Fitting a minibinder to the loops of RidA

A histidine at the head of a glycine-rich stretch of loop marks the site considered here on the bacterial enamine deaminase RidA. The binder is a 73-residue miniprotein. All structures and outcomes that follow are computed, and none has been confirmed by experiment.

Target sequence: MSGPAGTPRTGRAVQVPGLHHGGAPIPMAARVGPLLVSGGVLGQDPETGEVPADAGEQVRLVFANVRRVLAAGGATTADVAKLTFFVRDRSVRAAIDEQWLAMFPDEADRPARHTLTTELAPAFAVQCEVLAFVADRE

Starting binder sequence: DDIEISFEDKEYENQDGYISYGLDATYEYNGKKRTRFYMFPPDGEDDLSDEEIERALERFARKVARYLKRALR

A model of the two together, with the target as the first chain:
């Protein structure tokens, strides 16, 4: 049985409407206590499913989708410990830097970051993995 | 004017080795051919035959056509 519409997921799985891995049995992220860890966050439009051909547009969507994953897991960008990027080639670095500096403008408060070049399926120029730790809030 | 859109089904292997589907939508805009790619959403828990998957892709193509026509207005 699929969960009814609006029913919370049992267990650790975190789903984000409109984001998916093409039928793979893999949630967008998992939350275990304060720890939130994502799978591959893609440059997909959650409303239409489009993956833009322009790598810069994909990067902007990846960062927007990172925010969506964080929100679905009960977190914000302030909870991010690390972003890991997987790119087809280094040409996207400037686009990533632009979005990175916008999301984390305070140098003293930036999370860890690492970028790896790897093969991606032809439509994708970039994807991101998120590691976040959600401290207790008052 | 209705924009003429042709669709090509795309089958690809995702990063975790699962077969995934999508659509290339090709159309002419301002005298140039454009192609956009759309990821096909999961079928949920249904155990679909090849024919049922094809029908689902056809339904998705109609949805994509509506999105494109709105975006290009």
């Amino acid at each position: 049985m699929s969960g009814p519409a609006g029913t919370p997921r049992t267990g650790r799985a975190v789903q984000v409407p409109g984001l998916h891995h093409g039928g793979a049995p893999i949630p967008m992220a998992a939350r275990v206590g304060p720890l939130l860890v994502s799978g591959g966050v893609l440059g997909q439009d959650p409303e239409t499913g489009e993956v833009p051909a322009d790598a810069g547009e994909q990067v902007r969507l990846v960062f927007a989708n990172v925010r969506r994953v964080l929100a679905a897991g009960g977190a914000t960008t302030a909870d991010v410990a690390k972003l890991t990027f997987f790119v087809r080639d280094r040409s996207v670095r400037a686009a990533i830097d632009e979005q990175w500096l916008a999301m984390f403008p305070d140098e003293a408060d930036r999370p860890a970051r690492h970028t790896l070049t790897t093969e991606l399926a032809p439509a994708f120029a970039v994807q991101c993995e998120v590691l976040a730790f959600v401290a207790d809030r008052e | 004017d209705d924009i003429e859109i042709s669709f090509e089904d795309k089958e690809y292997e995702n990063q975790d080795g699962y077969i995934s589907y999508g659509l290339d939508a090709t159309y002419e805009y301002n005298g140039k051919k454009r192609t956009r790619f759309y990821m096909f959403p999961p079928d949920g828990e249904d155990d679909l035959s090849d024919e049922e998957i094809e029908r689902a892709l056809e339904r998705f193509a109609r949805k994509v056509a509506r999105y494109l026509k709105r975006a290009l207005r």

That histidine, target His20, joins Leu42, Gln44, Val51 and Phe124 in surrounding binder Met39. The binder's third strand, which carries Met39, makes backbone hydrogen bonds to target Gly49 and Val51. Each candidate is made from the best design so far, called the template, which at first is the starting binder.

The first candidate combines Met39Tyr, in that cluster, with Glu45Lys, at a loop position without steady target contact. Benchmarked against the template, it ranks lower for predicted binding and is dropped. The tyrosine reaches target Gly22 and keeps His20 and Phe124, but loses Leu42, Gln44 and Val51. A rigid ring may fit less well than flexible methionine, though neither mutation is tested alone.

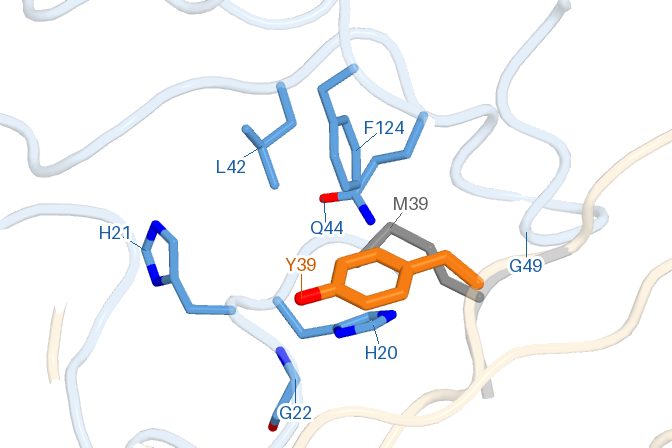
Met39Tyr near target His20, Gly22, Leu42, Gln44 and Phe124, with the old side chain gray, the new one orange and target residues blue. In every panel, a dashed line is a polar contact in that particular model; the description keeps to bonds found in a majority of the models.

Tyr12Phe removes the hydroxyl from a first-strand ring resting on target Phe124. What it produces is essentially unaltered predicted binding, and the template stands. The ring still meets Phe124 and adds target Ala121, so the hydroxyl appears dispensable.

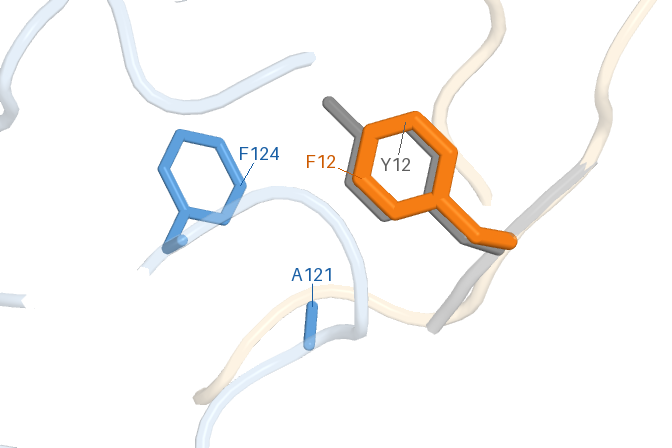
Tyr12Phe beside target Ala121 and Phe124.

Pro42Thr changes a loop residue touching target His20 and Gly23, while Tyr67Gln changes a helix residue that touches target Thr48 and hydrogen-bonds to the Glu47 backbone. With this pair, predicted binding goes down, and neither is kept. Thr42 bonds to the Gly23 backbone but leaves His20, and Gln67 retains only Thr48. Reduced nonpolar contact at either position could be responsible.

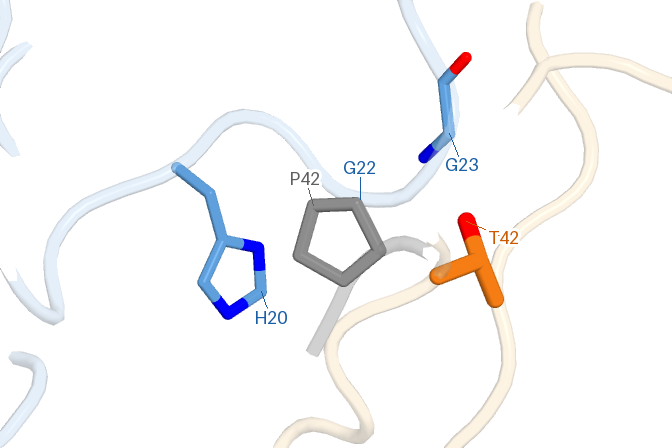
Pro42Thr near target His20, Gly22 and Gly23.

The next candidate pairs Gln15Met with Glu45Lys. In its loop, binder Gln15 touches target Leu120 and hydrogen-bonds to the Glu119 backbone. The candidate ranks about level with the template for predicted binding and is not adopted. Methionine keeps Leu120 and exchanges the bond for contact with target Gln127, perhaps an even trade. Lys45 again finds no steady partner.

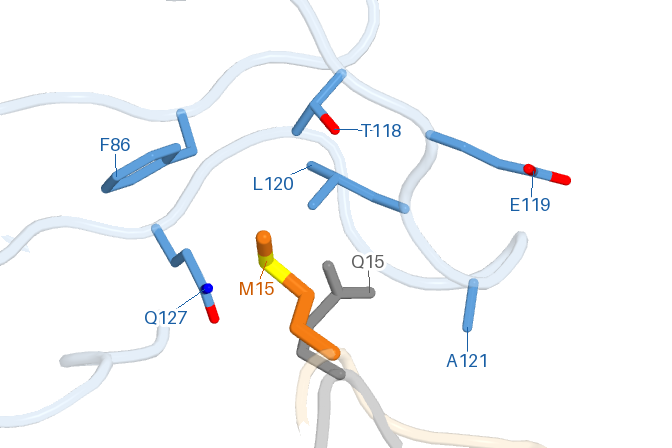
Gln15Met among target Glu119, Leu120, Ala121 and Gln127.

Phe40Ile alters a loop residue that only grazes target His20 and Gly22. The result is weaker predicted binding, so Phe40 stays. Isoleucine still brushes His20, while binder Pro42 loses target Gly23 and binder Tyr67 loses its bond to Glu47. The sparse contacts at position 40 do not explain the decline.

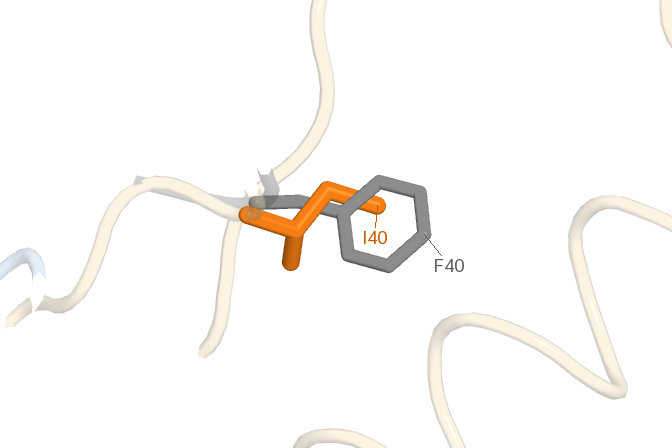
Phe40Ile, with no target residue close enough to be drawn.

Pro42Met replaces the proline lying against target His20 and Gly23. Modelled binding stays put, as does the template. Methionine merely skims target Gly22 and Gly23, but binder Pro41 takes up His20 and binder Tyr18 takes up Gly23, which may compensate.

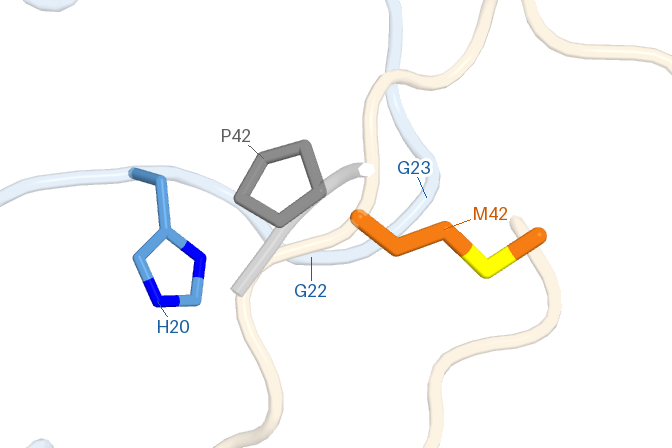
Pro42Met near target His20, Gly22 and Gly23.

Tyr38Phe removes the hydroxyl from a third-strand ring lying across target Thr48, Gly49 and Glu50. Benchmarked against the template, this candidate ranks higher for predicted binding and takes its place. The ring keeps the same partners, although binder Pro42 loses target Gly23 and binder Tyr67 loses its bond to Glu47. No new contact explains the gain, but a less polar ring may be easier to bury against this loop.

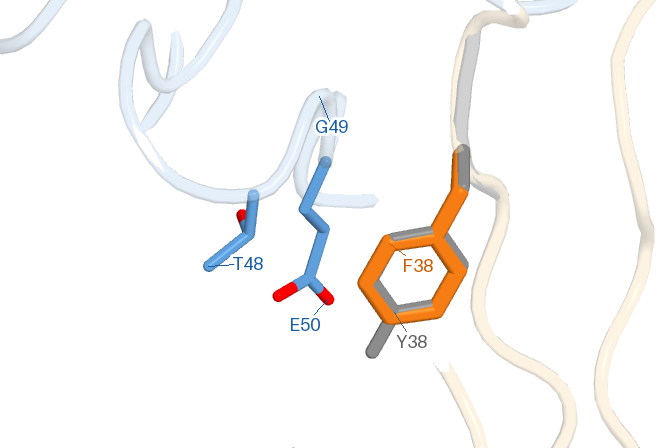
Tyr38Phe against target Thr48, Gly49 and Glu50.

Phe37Tyr and Phe38Ser together change that ring and its neighbour, Phe37, which touches target Val51 and Ala123 and pairs with the Val51 backbone. What they produce is far weaker predicted binding, and both are discarded. The binder can no longer be placed reliably, so new contacts cannot be read. Loss of the ring at 38 is a plausible cause, though the hydroxyl added at 37 may contribute.

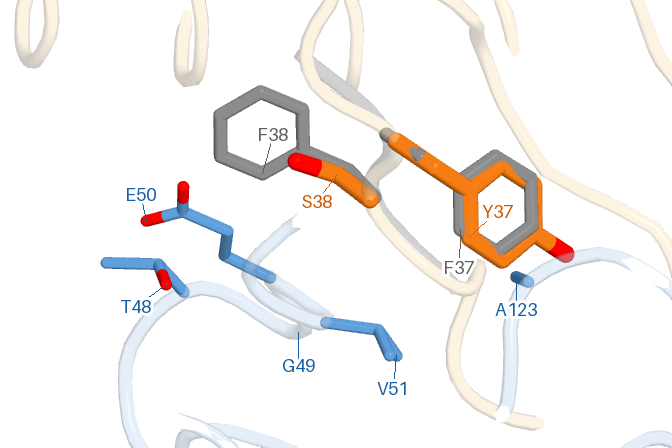
Phe37Tyr and Phe38Ser with target Thr48, Gly49, Glu50, Val51 and Ala123.

Glu13Val and Ser20Tyr alter strand residues in marginal contact, the first with target Ala121 and the second with His21 and Gly22. Predicted binding falls, and the template is retained. Val13 remains peripheral, while Tyr20 presses against target His21, Gly22 and Phe124. Binder Tyr12 shifts from Phe124 to Pro122 and Ala123, and binder Gln15 and Asp16 lose target Leu120 and Ile26, respectively. The bulky ring may be displacing its neighbours.

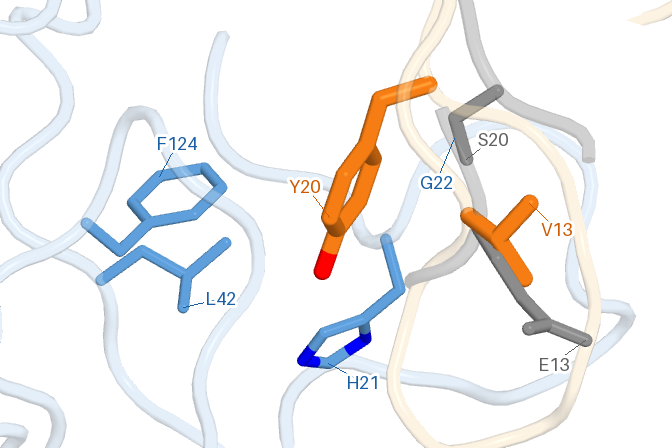
Ser20Tyr and Glu13Val with target His21, Gly22, Leu42 and Phe124.

Phe38Asn puts a small amide in place of the ring covering target Thr48 to Glu50. Against the template, it ranks far lower for predicted binding and is rejected. No dependable arrangement of the complex emerges. As a lone mutation, it points to a need for a broad, nonpolar side chain here.

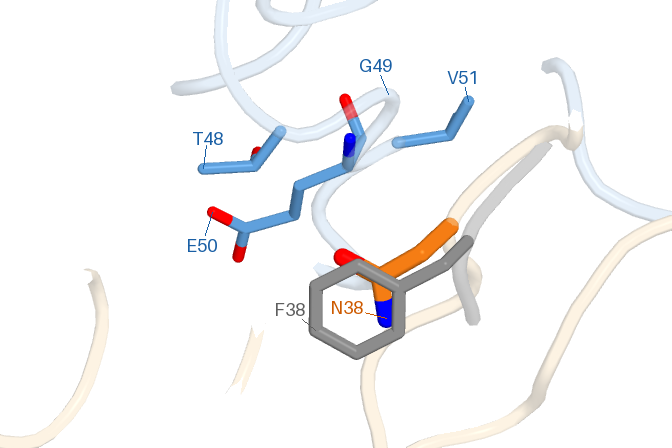
Phe38Asn beside target Thr48, Gly49, Glu50 and Val51.

Phe38His offers the same target stretch a smaller, polar ring. It produces much weaker predicted binding, and Phe38 stays. Histidine hydrogen-bonds to the Thr48 backbone and touches Glu50, but no longer lies across Thr48 and Gly49. Aromatic character alone seems insufficient, even with an added hydrogen bond.

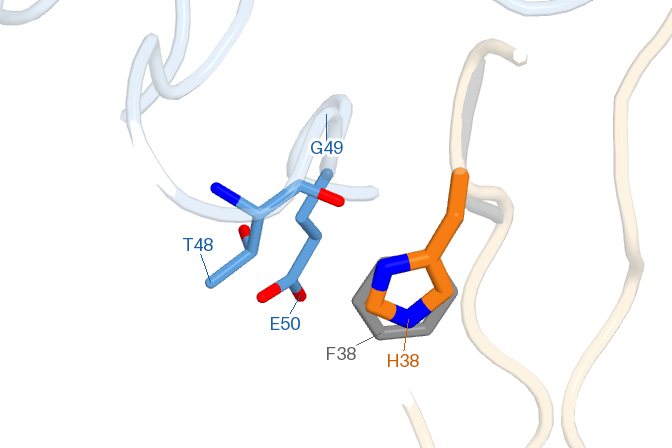
Phe38His beside target Thr48, Gly49 and Glu50.

Glu13Thr, at the fringe near target Ala121, comes with Phe38Asp, over target Thr48 to Glu50. Predicted binding drops sharply, and neither is carried forward. The binder's position is too uncertain to assign contacts. Aspartate removes the ring and could repel Glu50, although a contribution from Thr13 cannot be excluded.

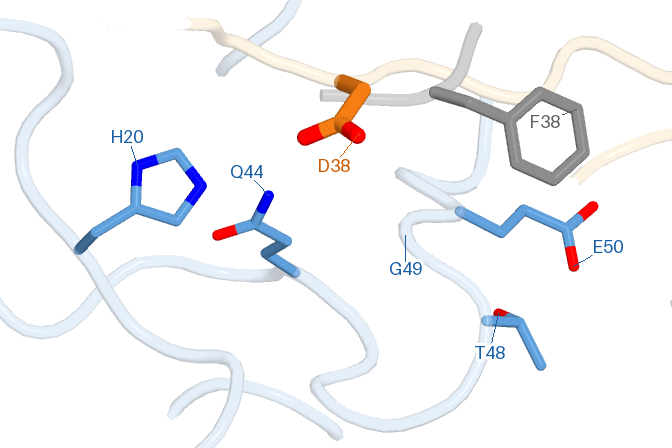
Phe38Asp near target His20, Gln44, Thr48, Gly49 and Glu50.

Tyr18Val shrinks a second-strand residue resting on target Ala24 and Pro25, and Phe40Arg puts a charge at a position grazing target His20. This candidate ranks below the template for predicted binding and is set aside. Valine touches Gly23 and Ala24 but misses Pro25, while arginine remains marginal. Binder Gln15 and Asp16 lose their hold on target Glu119, Leu120 and Ile26, suggesting that the tyrosine may help seat their loop.

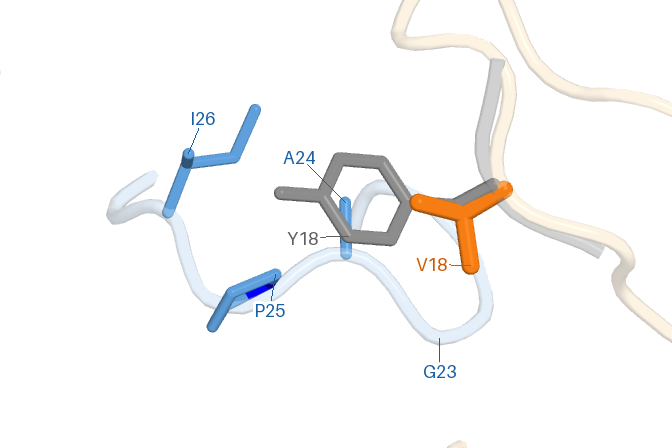
Tyr18Val beside target Gly23, Ala24, Pro25 and Ile26.

Tyr18Gln replaces the same ring on Ala24 and Pro25, now alongside Ile19Leu, at a position with no steady target contact. The pair yields weaker predicted binding and is not kept. Glutamine only skims target Gly23 to Pro25, Leu19 finds no partner, and the same Gln15 and Asp16 contacts vanish. The repetition supports a role for the ring, without isolating it.

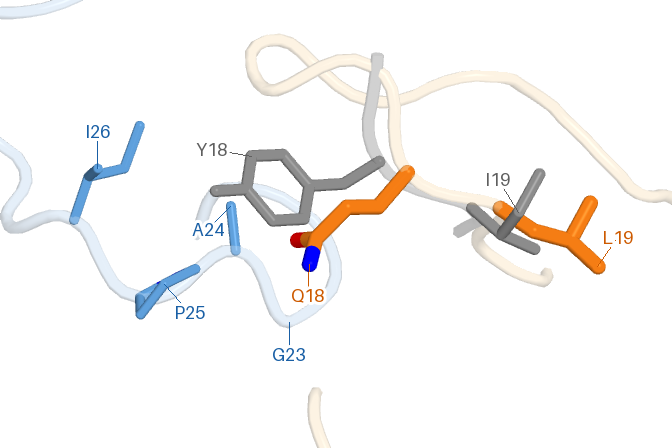
Tyr18Gln and Ile19Leu with target Gly23, Ala24, Pro25 and Ile26.

Ser20Ala and Pro41Glu change a strand residue brushing target His21 and Gly22 and a loop residue brushing target His20. Predicted binding goes up, and this candidate becomes the template. Ala20 settles against Gly22 and Glu41 against His20. Binder Tyr18 gains target Ile26, and binder Pro42 exchanges His20 for Gly23. A methyl group may suit the close approach to glycine, and glutamate may complement histidine, but no salt bridge appears and the credit cannot be divided.

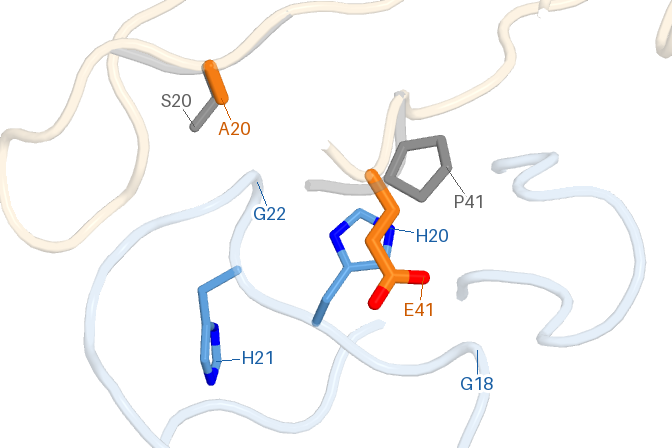
Ser20Ala and Pro41Glu with target Gly18, His20, His21 and Gly22.

Phe40Leu replaces the loop ring at the edge of target His20 and Gly22. Benchmarked against the template, it ranks about equally for predicted binding and is not adopted. Leucine makes the same faint contacts. Isoleucine, tried on an earlier template, branches nearer the backbone, so loop shape may matter more here than aromaticity.

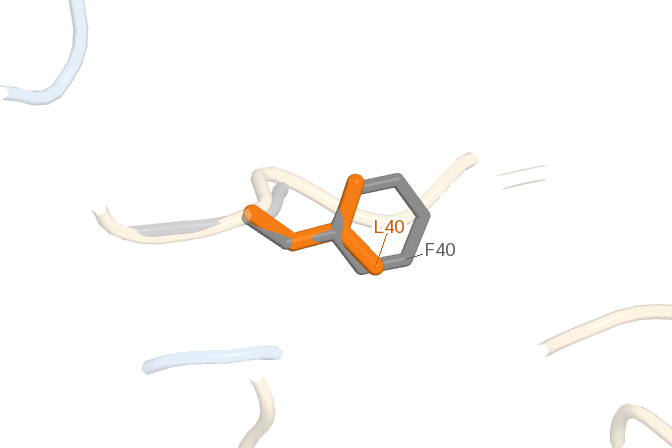
Phe40Leu, with no target residue near enough to be shown.

The best design carries Ser20Ala, Tyr38Phe and Pro41Glu. It ranks far above the starting binder for predicted binding, and its interface is modelled with confidence.

Final binder sequence: DDIEISFEDKEYENQDGYIAYGLDATYEYNGKKRTRFFMFEPDGEDDLSDEEIERALERFARKVARYLKRALR

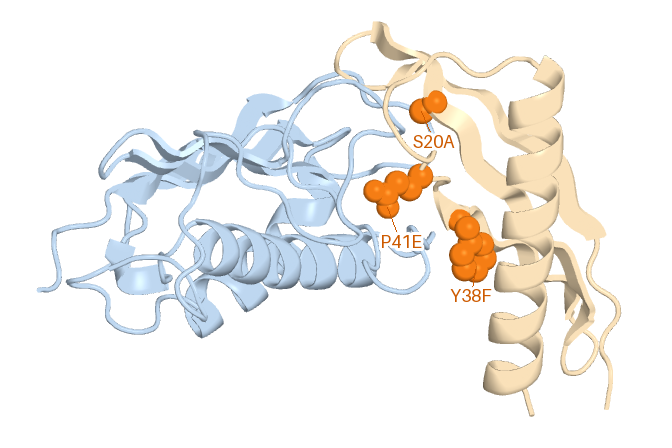
The whole final complex, with the target pale blue, the binder pale orange and the side chains that differ from the start as orange spheres.

The predictions favor a binder strand that pairs with the backbone of target Gly49 and Val51 and lays a nonpolar ring across Thr48 to Glu50. Phenylalanine is the best residue tried at binder position 38, and every candidate with a smaller polar or charged residue there fares far worse. Around it, the best design keeps Arg36 in a salt bridge with target Glu50, Phe37 against Val51 and Ala123, and flexible Met39 in the His20 cluster.

Along target His20 to Ile26, the predictions favor a large ring at binder position 18 and small Ala20 together with Glu41, though these preferences come from paired mutations. They tolerate phenylalanine at binder position 12, methionine at 15 or 42, and leucine at 40. They disfavor isoleucine at 40 and, on the less direct evidence of pairs, tyrosine at 20 or 39 and the combination of Thr42 with Gln67.